# An antibody Fv against a Rhizobium transmembrane protein

The target is a Rhizobium transmembrane protein, or possibly one domain of it: MRNILSSVGAAALLLSAVNSYAADLPAGAKKVTMEEFKAFADGKHVKVEILDLEKPLTADLVWSWKKGTITGKADVGGKMIDVKTKLTFRGDKACSNGKGEKPNCHFIYIDGDKFYEVRDDMKVHAISTVG

The starting Fv has these heavy and light variable domains: VH: QVQLVQSGAEVKKPGASVKVSCKASGYTFTKYNMEWVRQAPRQGLEWMGEIVPKKDNTRLNQKFKDRVTMTRDTSTSTVYMELSSLRSEDTAVYYCARDDKKYGMIYWGQGTLVTVSS VL: DIVMTQTPLSLSVTPGQPASISCRSSQSLQYYFLSNLIYWYLHKPGQPPQLLIYEVSKRLSGVPDRFSGSGSGTDFTLKISRVEAEDVGVYYCMQFFQWPDTFGGGTKVEIK

A model of the two together, with the target as the first chain:
């Protein structure tokens, strides 16, 4: 009985995923391990576009395994923000958070020169273009 | 010194329009967005929208739909907010404020009281 | 629209005593590489609003250290460790996370 309520909750989340701000993962993108992700992105400059916000958000970031950080600058609806967050990992998810904040974690898919941060509902949170 | 000076108080009848000006000085006008915020008597603050002076484009609160227009004149470093089809609930103090990027709104105009009465 | 719900609606505080103001958003404002875009303003009668706290917990230069902000996700708090007479006014939280930018309903702080 209680598992059915969890399924109803998941169905409600699917209804909200019809939101025009969510995007689909490209057919050719492949899920990667955190070791594969490191090899792909560590220390490289990436241009990021956040896809599940109404307010436009783009960024220029560096993911650093050595420093355990993601740093750079973001543009949030015309407001420039400095970015410095902690980079951590949970299984096959990459996670980030500001100081004292709860980690936000995503699966990583790669296609060409891009990597995709993917939510549990399989919708794309962010696209990053390497280089 | 950054300064935002607004036009004076206005009294309007329902159905009229009002155009409030906000003259900026002490900084490079096109480098910062300008926000409009109002407060009706005994009400909270309400964001009306913003204008990007460099590109002359806007983001408006959909609550106002087609009733609000924001414009600017870069030669005079002035932004304008026009509210049309005025209703009594539009009686408020209207503020312009500069968006100071990561800091939010630090510099505010003195406010313009708009009174809409029959 | 993101609804920002403030509690309490008003506070009557003995001078020198602490005050705490809660702000809750209708959806999570936490992003993986951004500080939450939550701001706190004080609006005194006859003056424009004044910024106190930006990005949840960062005090604007010149704001006394008795003001502190905290929170993440949906729950944010402004604390005044010792309320003084000049702290009287209406406090507003505000989100820049999503258009339209929205304020909380306000919390009036008064001296007993």
């Amino acid at each position: 009985m209680r598992n059915i309520l969890s399924s109803v909750g998941a169905a409600a989340l699917l209804l909200s995923a019809v939101n025009s701000y969510a995007a689909d993962l490209p057919a050719g993108a492949k899920k990667v391990t955190m070791e594969e992700f490191k090899a792909f992105a560590d220390g490289k400059h990436v241009k990021v576009e956040i896809l599940d916000l109404e307010k436009p958000l783009t960024a220029d970031l560096v993911w650093s395994w050595k420093k355990g950080t993601i740093t750079g600058k973001a543009d949030v609806g015309g407001k420039m923000i400095d970015v410095k967050t902690k980079l951590t990992f949970r299984g096959d998810k990459a996670c980030s958070n500001g100081k004292g904040e709860k980690p936000n974690c995503h699966f990583i898919y790669i296609d060409g020169d891009k990597f995709y941060e993917v939510r549990d509902d399989m919708k794309v949170h962010a696209i990053s273009t390497v280089g | 010194q950054v300064q935002l000076v607004q036009s004076g108080a206005e009294v309007k009848k329902p159905g009229a329009s009002v155009k409030v000006s906000c003259k900026a000085s002490g900084y490079t006008f096109t480098k910062y967005n300008m926000e409009w915020v109002r407060q009706a008597p005994r009400q909270g603050l309400e964001w009306m929208g913003e204008i990007v002076p460099k590109k002359d484009n806007t983001r408006l609160n959909q609550k106002f739909k087609d009733r609000v227009t924001m414009t600017r004149d870069t030669s005079t470093s002035t932004v304008y907010m026009e509210l049309s089809s005025l209703r009594s609930e539009d009686t408020a103090v209207y503020y312009c404020a500069r968006d100071d990027k990561k800091y939010g709104m630090i510099y505010w105009g003195q406010g313009t009281l708009v009174t809409v009465s029959s | 629209d993101i609804v920002m719900t403030q509690t309490p609606l008003s506070l009557s505080v003995t001078p020198g005593q602490p005050a705490s103001i809660s702000c809750r958003s209708s959806q999570s404002l936490q992003y993986y590489f951004l500080s939450n875009l939550i701001y706190w303003y004080l609006h005194k009668p006859g003056q424009p609003p004044q910024l106190l706290i930006y990005e949840v917990s960062k005090r604007l230069s010149g704001v006394p250290d008795r003001f502190s902000g905290s929170g993440s996700g949906t729950d944010f708090t402004l604390k005044i460790s010792r309320v003084e007479a000049e702290d009287v006014g209406v406090y507003y939280c505000m989100q820049f996370f999503q258009w339209p930018d929205t304020f909380g309903g306000g919390t009036k702080v008064e001296i007993k």

Numbering runs sequentially along each chain. Binder residues are always marked heavy or light, and all others belong to the target.

The site consists of strands and their connecting loops. At the start, CDR-L1 lays light Y31, light F33 and light L37 against a hydrophobic surface that includes target L53, L57, V76, I81 and V83. Salt bridges join heavy D99 to target K79, heavy K102 to target D82, and light D101 to target K55.

Every structure and every effect on binding here comes from computation, not experiment. Each round modifies the best design so far, called the reference.

## Round 1

Between the reference and the heavy D99->R + light N36->D variant, the better predicted binder is the reference, by far. Heavy D99 in CDR-H3 pairs with target K79, whereas light N36 has no steady contact. The variant cannot be placed reliably, so its contacts are unknown. An arginine facing a lysine is the obvious suspect, although the substitutions are not tested separately.

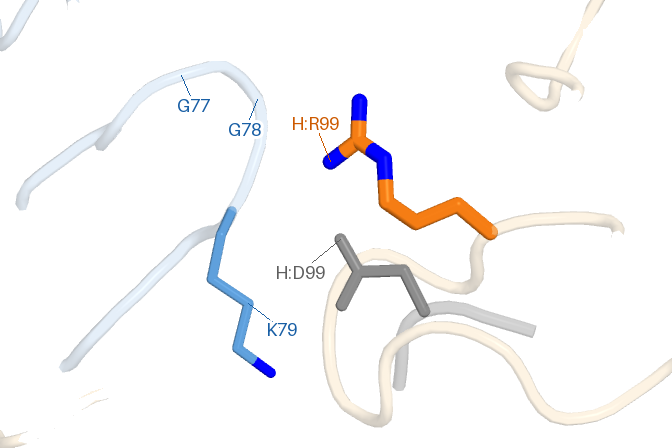
Heavy D99->R near target G77, G78 and K79, with the old side chain gray, the new one orange and target residues blue. Each close-up shows one of several predicted models, with close polar atoms joined by dashes; the text goes by what most predictions agree on, which may be fewer bonds.

## Round 2

For heavy D99->Y + light Y31->A, predicted affinity is lower than for the reference. Again, no trustworthy binding geometry emerges. Tyrosine cannot supply the charge that pairs with target K79, and alanine lacks the ring that light Y31 rests against target L53 and H125. Either loss could matter, and the starting design stays.

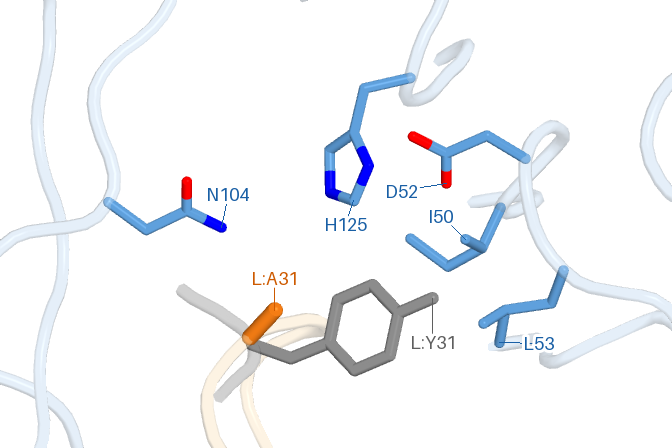
Light Y31->A beside target D52, L53 and H125.

## Round 3

Introducing light Q30->F + light Y32->S raises predicted affinity, and the variant becomes the reference. Both positions lie in CDR-L1. Light Q30 leans on target K102, while the phenylalanine lies against N97, G98 and E101. Light Y32 contacts target S96 and hydrogen-bonds to E117; the serine instead makes a backbone hydrogen bond to S96 and also bonds to H125. A small polar residue may fit comfortably here, but the new ring could equally account for the gain.

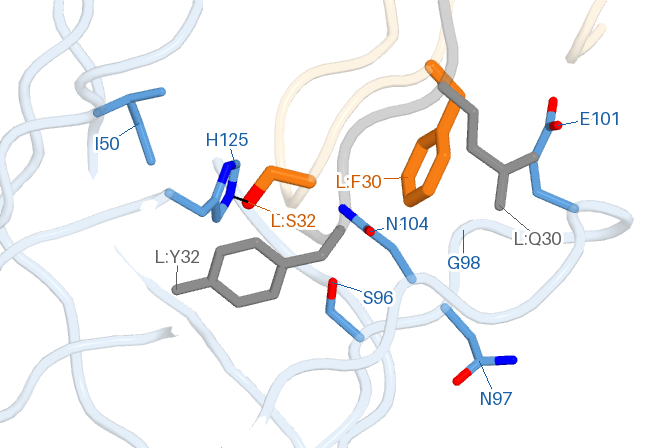
Light Y32->S and light Q30->F among target S96, N97, G98, E101 and H125.

## Round 4

The binder with light F30->S + light F97->L should bind far more avidly than the reference, and both substitutions are carried forward. Light S30 gives up the ring's packing and only grazes target E101. In CDR-L3, light F97 hardly reaches target K55, whereas the leucine settles against L53, a good aliphatic match.

Nearby, light Y31 gains target L57 and light N36 hydrogen-bonds to E101, while light L34 loses V76 and light G73 loses its backbone bond to E101. The benefit may come from the leucine, from a resettled CDR-L1, or from both.

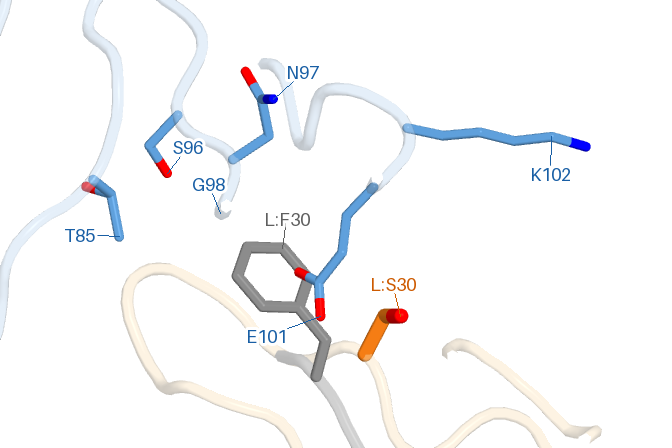
Light F30->S near target N97, G98 and E101.

## Round 5

The light S30->E + light F33->Y + light N36->R variant is predicted to engage the target less strongly than the reference, and is dropped. The glutamate bonds to the backbone of target G98 but brings its negative charge close to E101. The arginine forfeits the hydrogen bond from light N36 to that same residue. Light Y33 keeps target I50, L61 and V83, trades L57 and A59 for W63 and I70, and bonds to E117. Poorer chemistry around target E101 is a plausible cause.

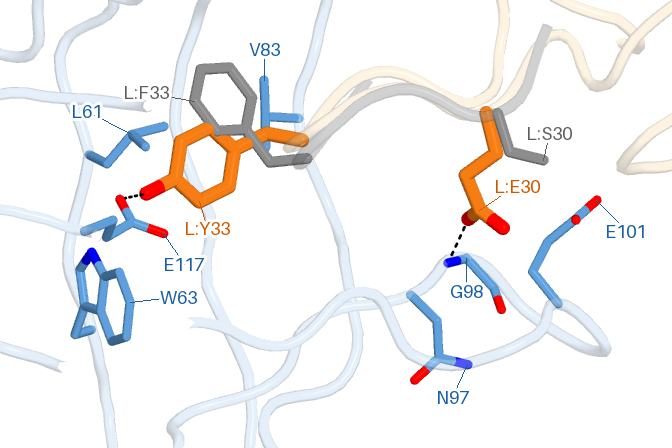
Light F33->Y and light S30->E with target L61, W63, G98, E101 and E117.

## Round 6

With heavy P53->V + light Q98->G, the modelled interaction is undermined, so the reference stands. Heavy position 53 in CDR-H2 has no stable contact either way, and light position 98 in CDR-L3 only brushes target K55 in both forms. These direct contacts do not explain the decline. An indirect effect on loop shape is possible, since light N36 loses target E101 and light L37 loses V76, though other contacts form.

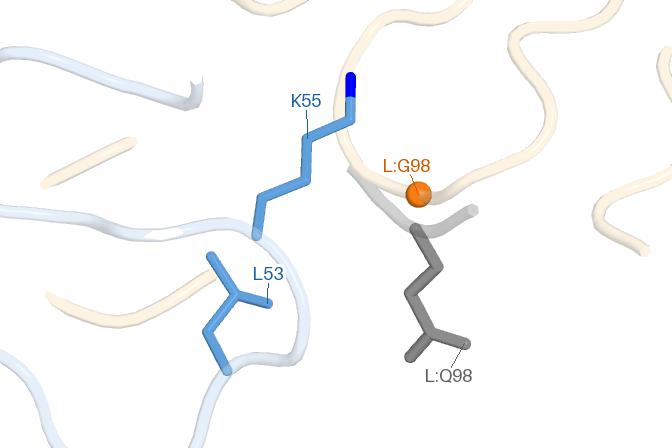
Light Q98->G beside target L53 and K55.

## Round 7

Of the reference and the heavy K102->R + light L37->V variant, neither is clearly the better predicted binder, and the reference is kept. The arginine preserves the salt bridge to target D82 but approaches the positive K73. The shorter valine lets go of target V76 and scarcely reaches I81, while light L34 picks up V76. Gains and losses may roughly cancel.

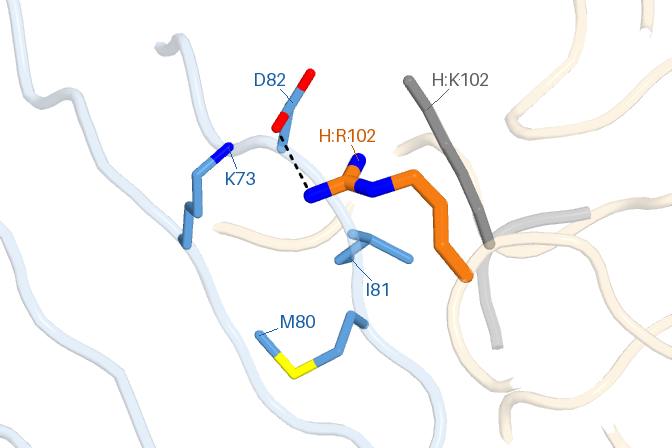
Heavy K102->R near target K73, M80 and D82.

## Round 8

For heavy K101->Q + light F33->V, computed affinity falls below that of the reference, which stays. Heavy position 101 bonds to target M80 backbone to backbone, and glutamine does this just as lysine does. Light F33 spans target I50, L57, A59, L61 and V83, but valine reaches only L61 and V83. An underfilled hydrophobic patch is the likelier explanation.

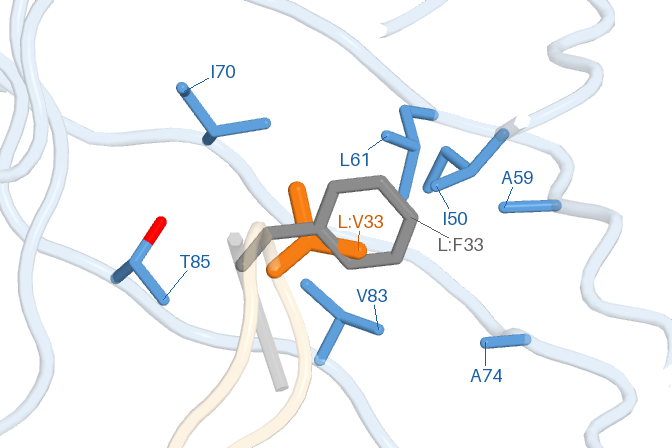
Light F33->V against target I50, A59, L61 and V83.

## Round 9

Introducing light S30->N + light S32->W lowers predicted affinity, so neither is retained. The asparagine, like the serine, just skims target E101. The tryptophan replaces the hydrogen bond to target H125 with bonds to S96 and E117, and presses against V48, I50, H125 and A126. Meanwhile light F33 shifts from target I50 and L57 to A74 and T85. The rigid indole may be making its contacts at its neighbour's expense.

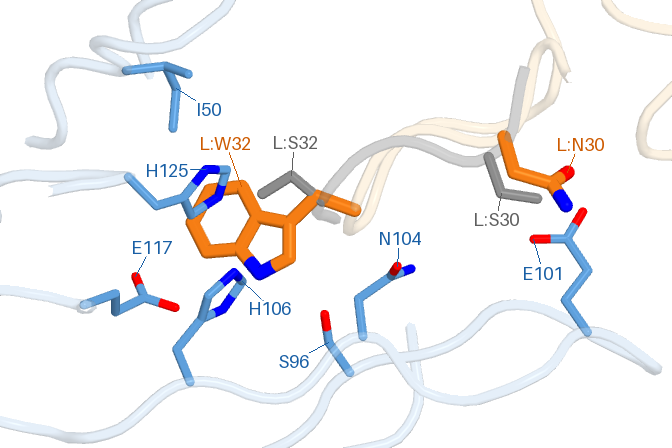
Light S32->W and light S30->N with target I50, S96, E101, E117 and H125.

## Round 10

The binder with heavy D99->K + heavy G104->Y should bind less avidly than the reference, and is set aside. The lysine swaps the salt bridge with target K79 for a hydrogen bond to the G77 backbone. Heavy position 104 stays marginal to K79 despite its new ring. Light E55 now pairs with target K79, and heavy K102 makes a backbone bond to it, but these apparently do not compensate.

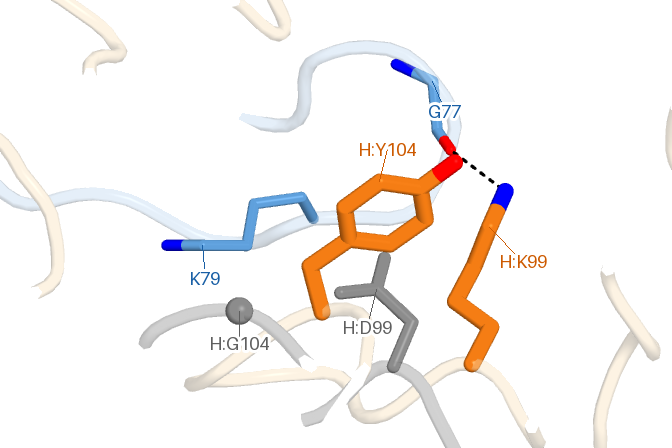
Heavy D99->K and heavy G104->Y beside target G77 and K79.

## Round 11

The heavy D99->L + light S32->G variant is expected to engage the target less strongly, leaving the reference unchanged. The leucine rests on target G78 and cannot pair with K79. The glycine loses the hydrogen bond to target H125 and only grazes N104. The heavy chain gains contacts with target G77, K79 and M80 as the light chain sheds others. Each substitution removes a polar interaction, so the cost cannot be assigned to just one.

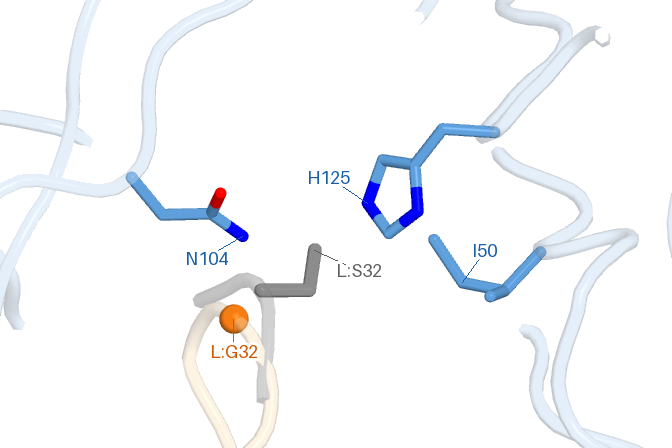
Light S32->G near target I50, N104 and H125.

## Round 12

With heavy K102->R + light L34->V + light V56->A, the modelled interaction is reinforced, and all three enter the reference. The arginine keeps the salt bridge to target D82 and adds packing against M80. Light L34 contacts target L57, whereas the branched valine also reaches V76 and I81. Light position 56 in CDR-L2 has no steady contact in either form.

Light S35 takes over from light N36 in bonding to target E101, and light Y31 exchanges L57 for a bond to the D52 backbone. The fit of light V34 is an attractive explanation, but it is not isolated.

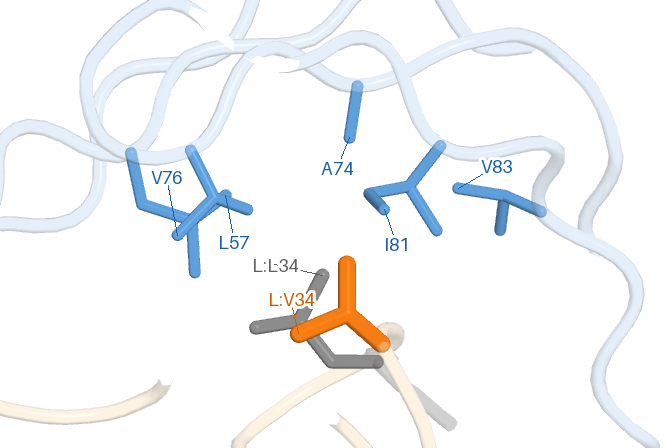
Light L34->V among target L57, V76 and I81.

## Round 13

Between the reference and the light S32->R + light F33->Y + light W99->Y variant, the prediction favors neither, so the reference remains. The arginine keeps target I50 and H125, adds hydrogen bonds to S96 and H106, and forms a salt bridge with E117. Light Y33 adds target I70 to the existing packing, while light Y99 retains E54 and K55 but loses P56. A long, flexible residue can evidently fit at light position 32, though the richer network brings no net gain in this combination.

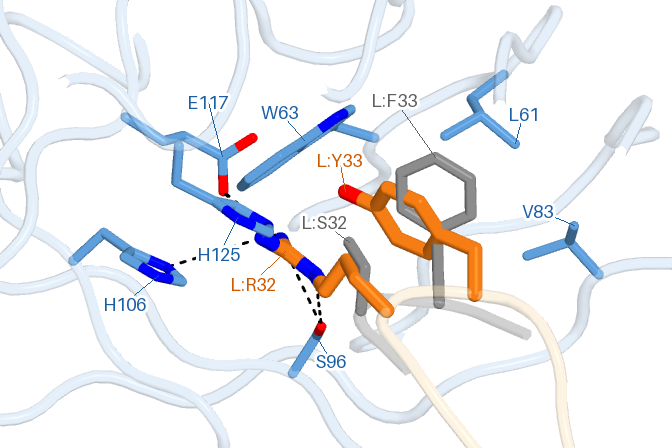
Light F33->Y and light S32->R with target L61, S96, H106, E117 and H125.

## Round 14

For heavy P53->V + heavy N57->T + heavy R102->K, predicted affinity is similar to that of the reference, which is kept. Neither CDR-H2 position holds the target steadily before or after. The lysine still lies against target M80 but lacks the salt bridge to D82. This suggests that the arginine is not essential, and that the light-chain substitutions may matter more in round 12.

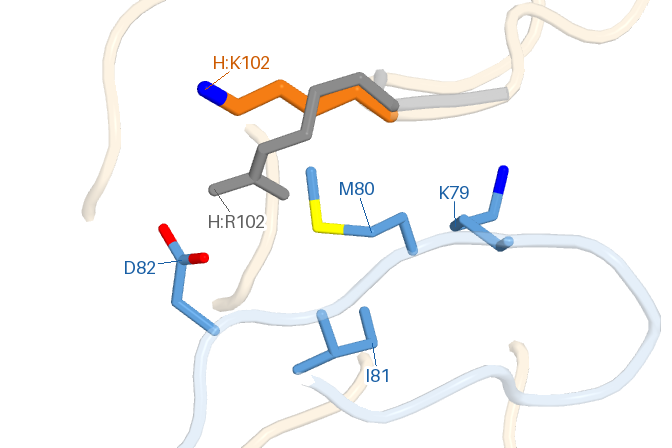
Heavy R102->K beside target M80 and D82.

## Round 15

Introducing heavy D100->Q + light Y31->R sharply lowers predicted affinity, and the variant is discarded. Heavy position 100 only brushes target K79 with either side chain. Light Y31 hydrogen-bonds to target D52, including its backbone, and nestles against D52, L53 and H125. The arginine keeps only L53, and light L97 loses its own contact with that residue. Dismantling this cluster probably explains much of the drop, though the heavy-chain charge change may contribute.

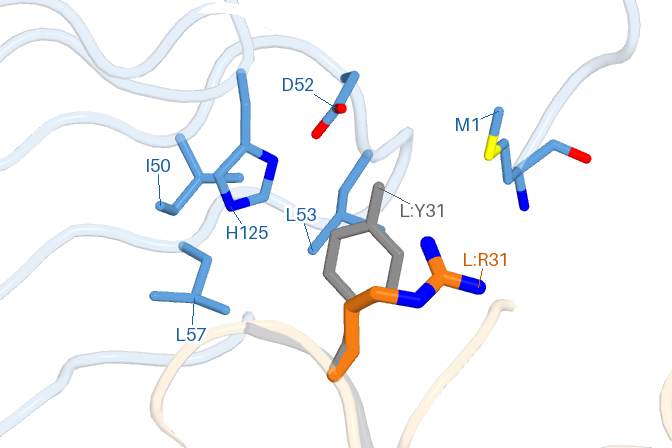
Light Y31->R near target D52, L53 and H125.

## What the target wants from a binder

The best design is the one from round 12, predicted to bind far better than the start, with a confidently modelled interface. It carries heavy K102->R + light Q30->S + light Y32->S + light L34->V + light V56->A + light F97->L.

Its sequence is: VH: QVQLVQSGAEVKKPGASVKVSCKASGYTFTKYNMEWVRQAPRQGLEWMGEIVPKKDNTRLNQKFKDRVTMTRDTSTSTVYMELSSLRSEDTAVYYCARDDKRYGMIYWGQGTLVTVSS VL: DIVMTQTPLSLSVTPGQPASISCRSSQSLSYSFVSNLIYWYLHKPGQPPQLLIYEASKRLSGVPDRFSGSGSGTDFTLKISRVEAEDVGVYYCMQFLQWPDTFGGGTKVEIK

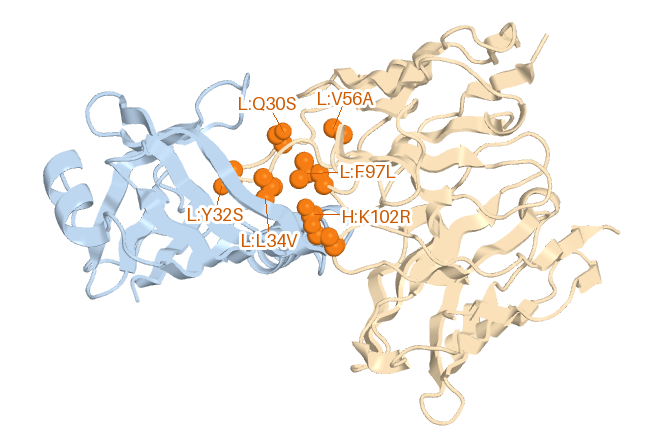
The whole final complex, with the target pale blue, the binder pale orange and side chains that differ from the start as orange spheres.

The predictions favor an interface built around CDR-L1. They prefer tyrosine at light 31, combining packing with hydrogen bonds to target D52, and an aromatic ring at light 33 over I50, L61 and V83. Aliphatic residues at light 34 and light 37 cover target V76 and I81, and leucine at light 97 meets L53. Serine suits light 30 and light 32, bonding to target E101 and H125 respectively, although arginine appears tolerated at the latter.

Around this core, the predictions favor complementary charges, especially aspartate at heavy 99 opposite target K79: every variant replacing it fares worse, though always alongside another substitution. Heavy R59 and light D101 pair with target E54 and K55 but are never varied, and heavy 102 appears to accept arginine or lysine.

The changes to avoid, as far as these combined substitutions reveal, are removing the acid at heavy 99, losing the ring at light 31 or light 33, placing an acid beside target E101, and putting tryptophan at light 32. Extra contacts alone do not ensure better predicted binding.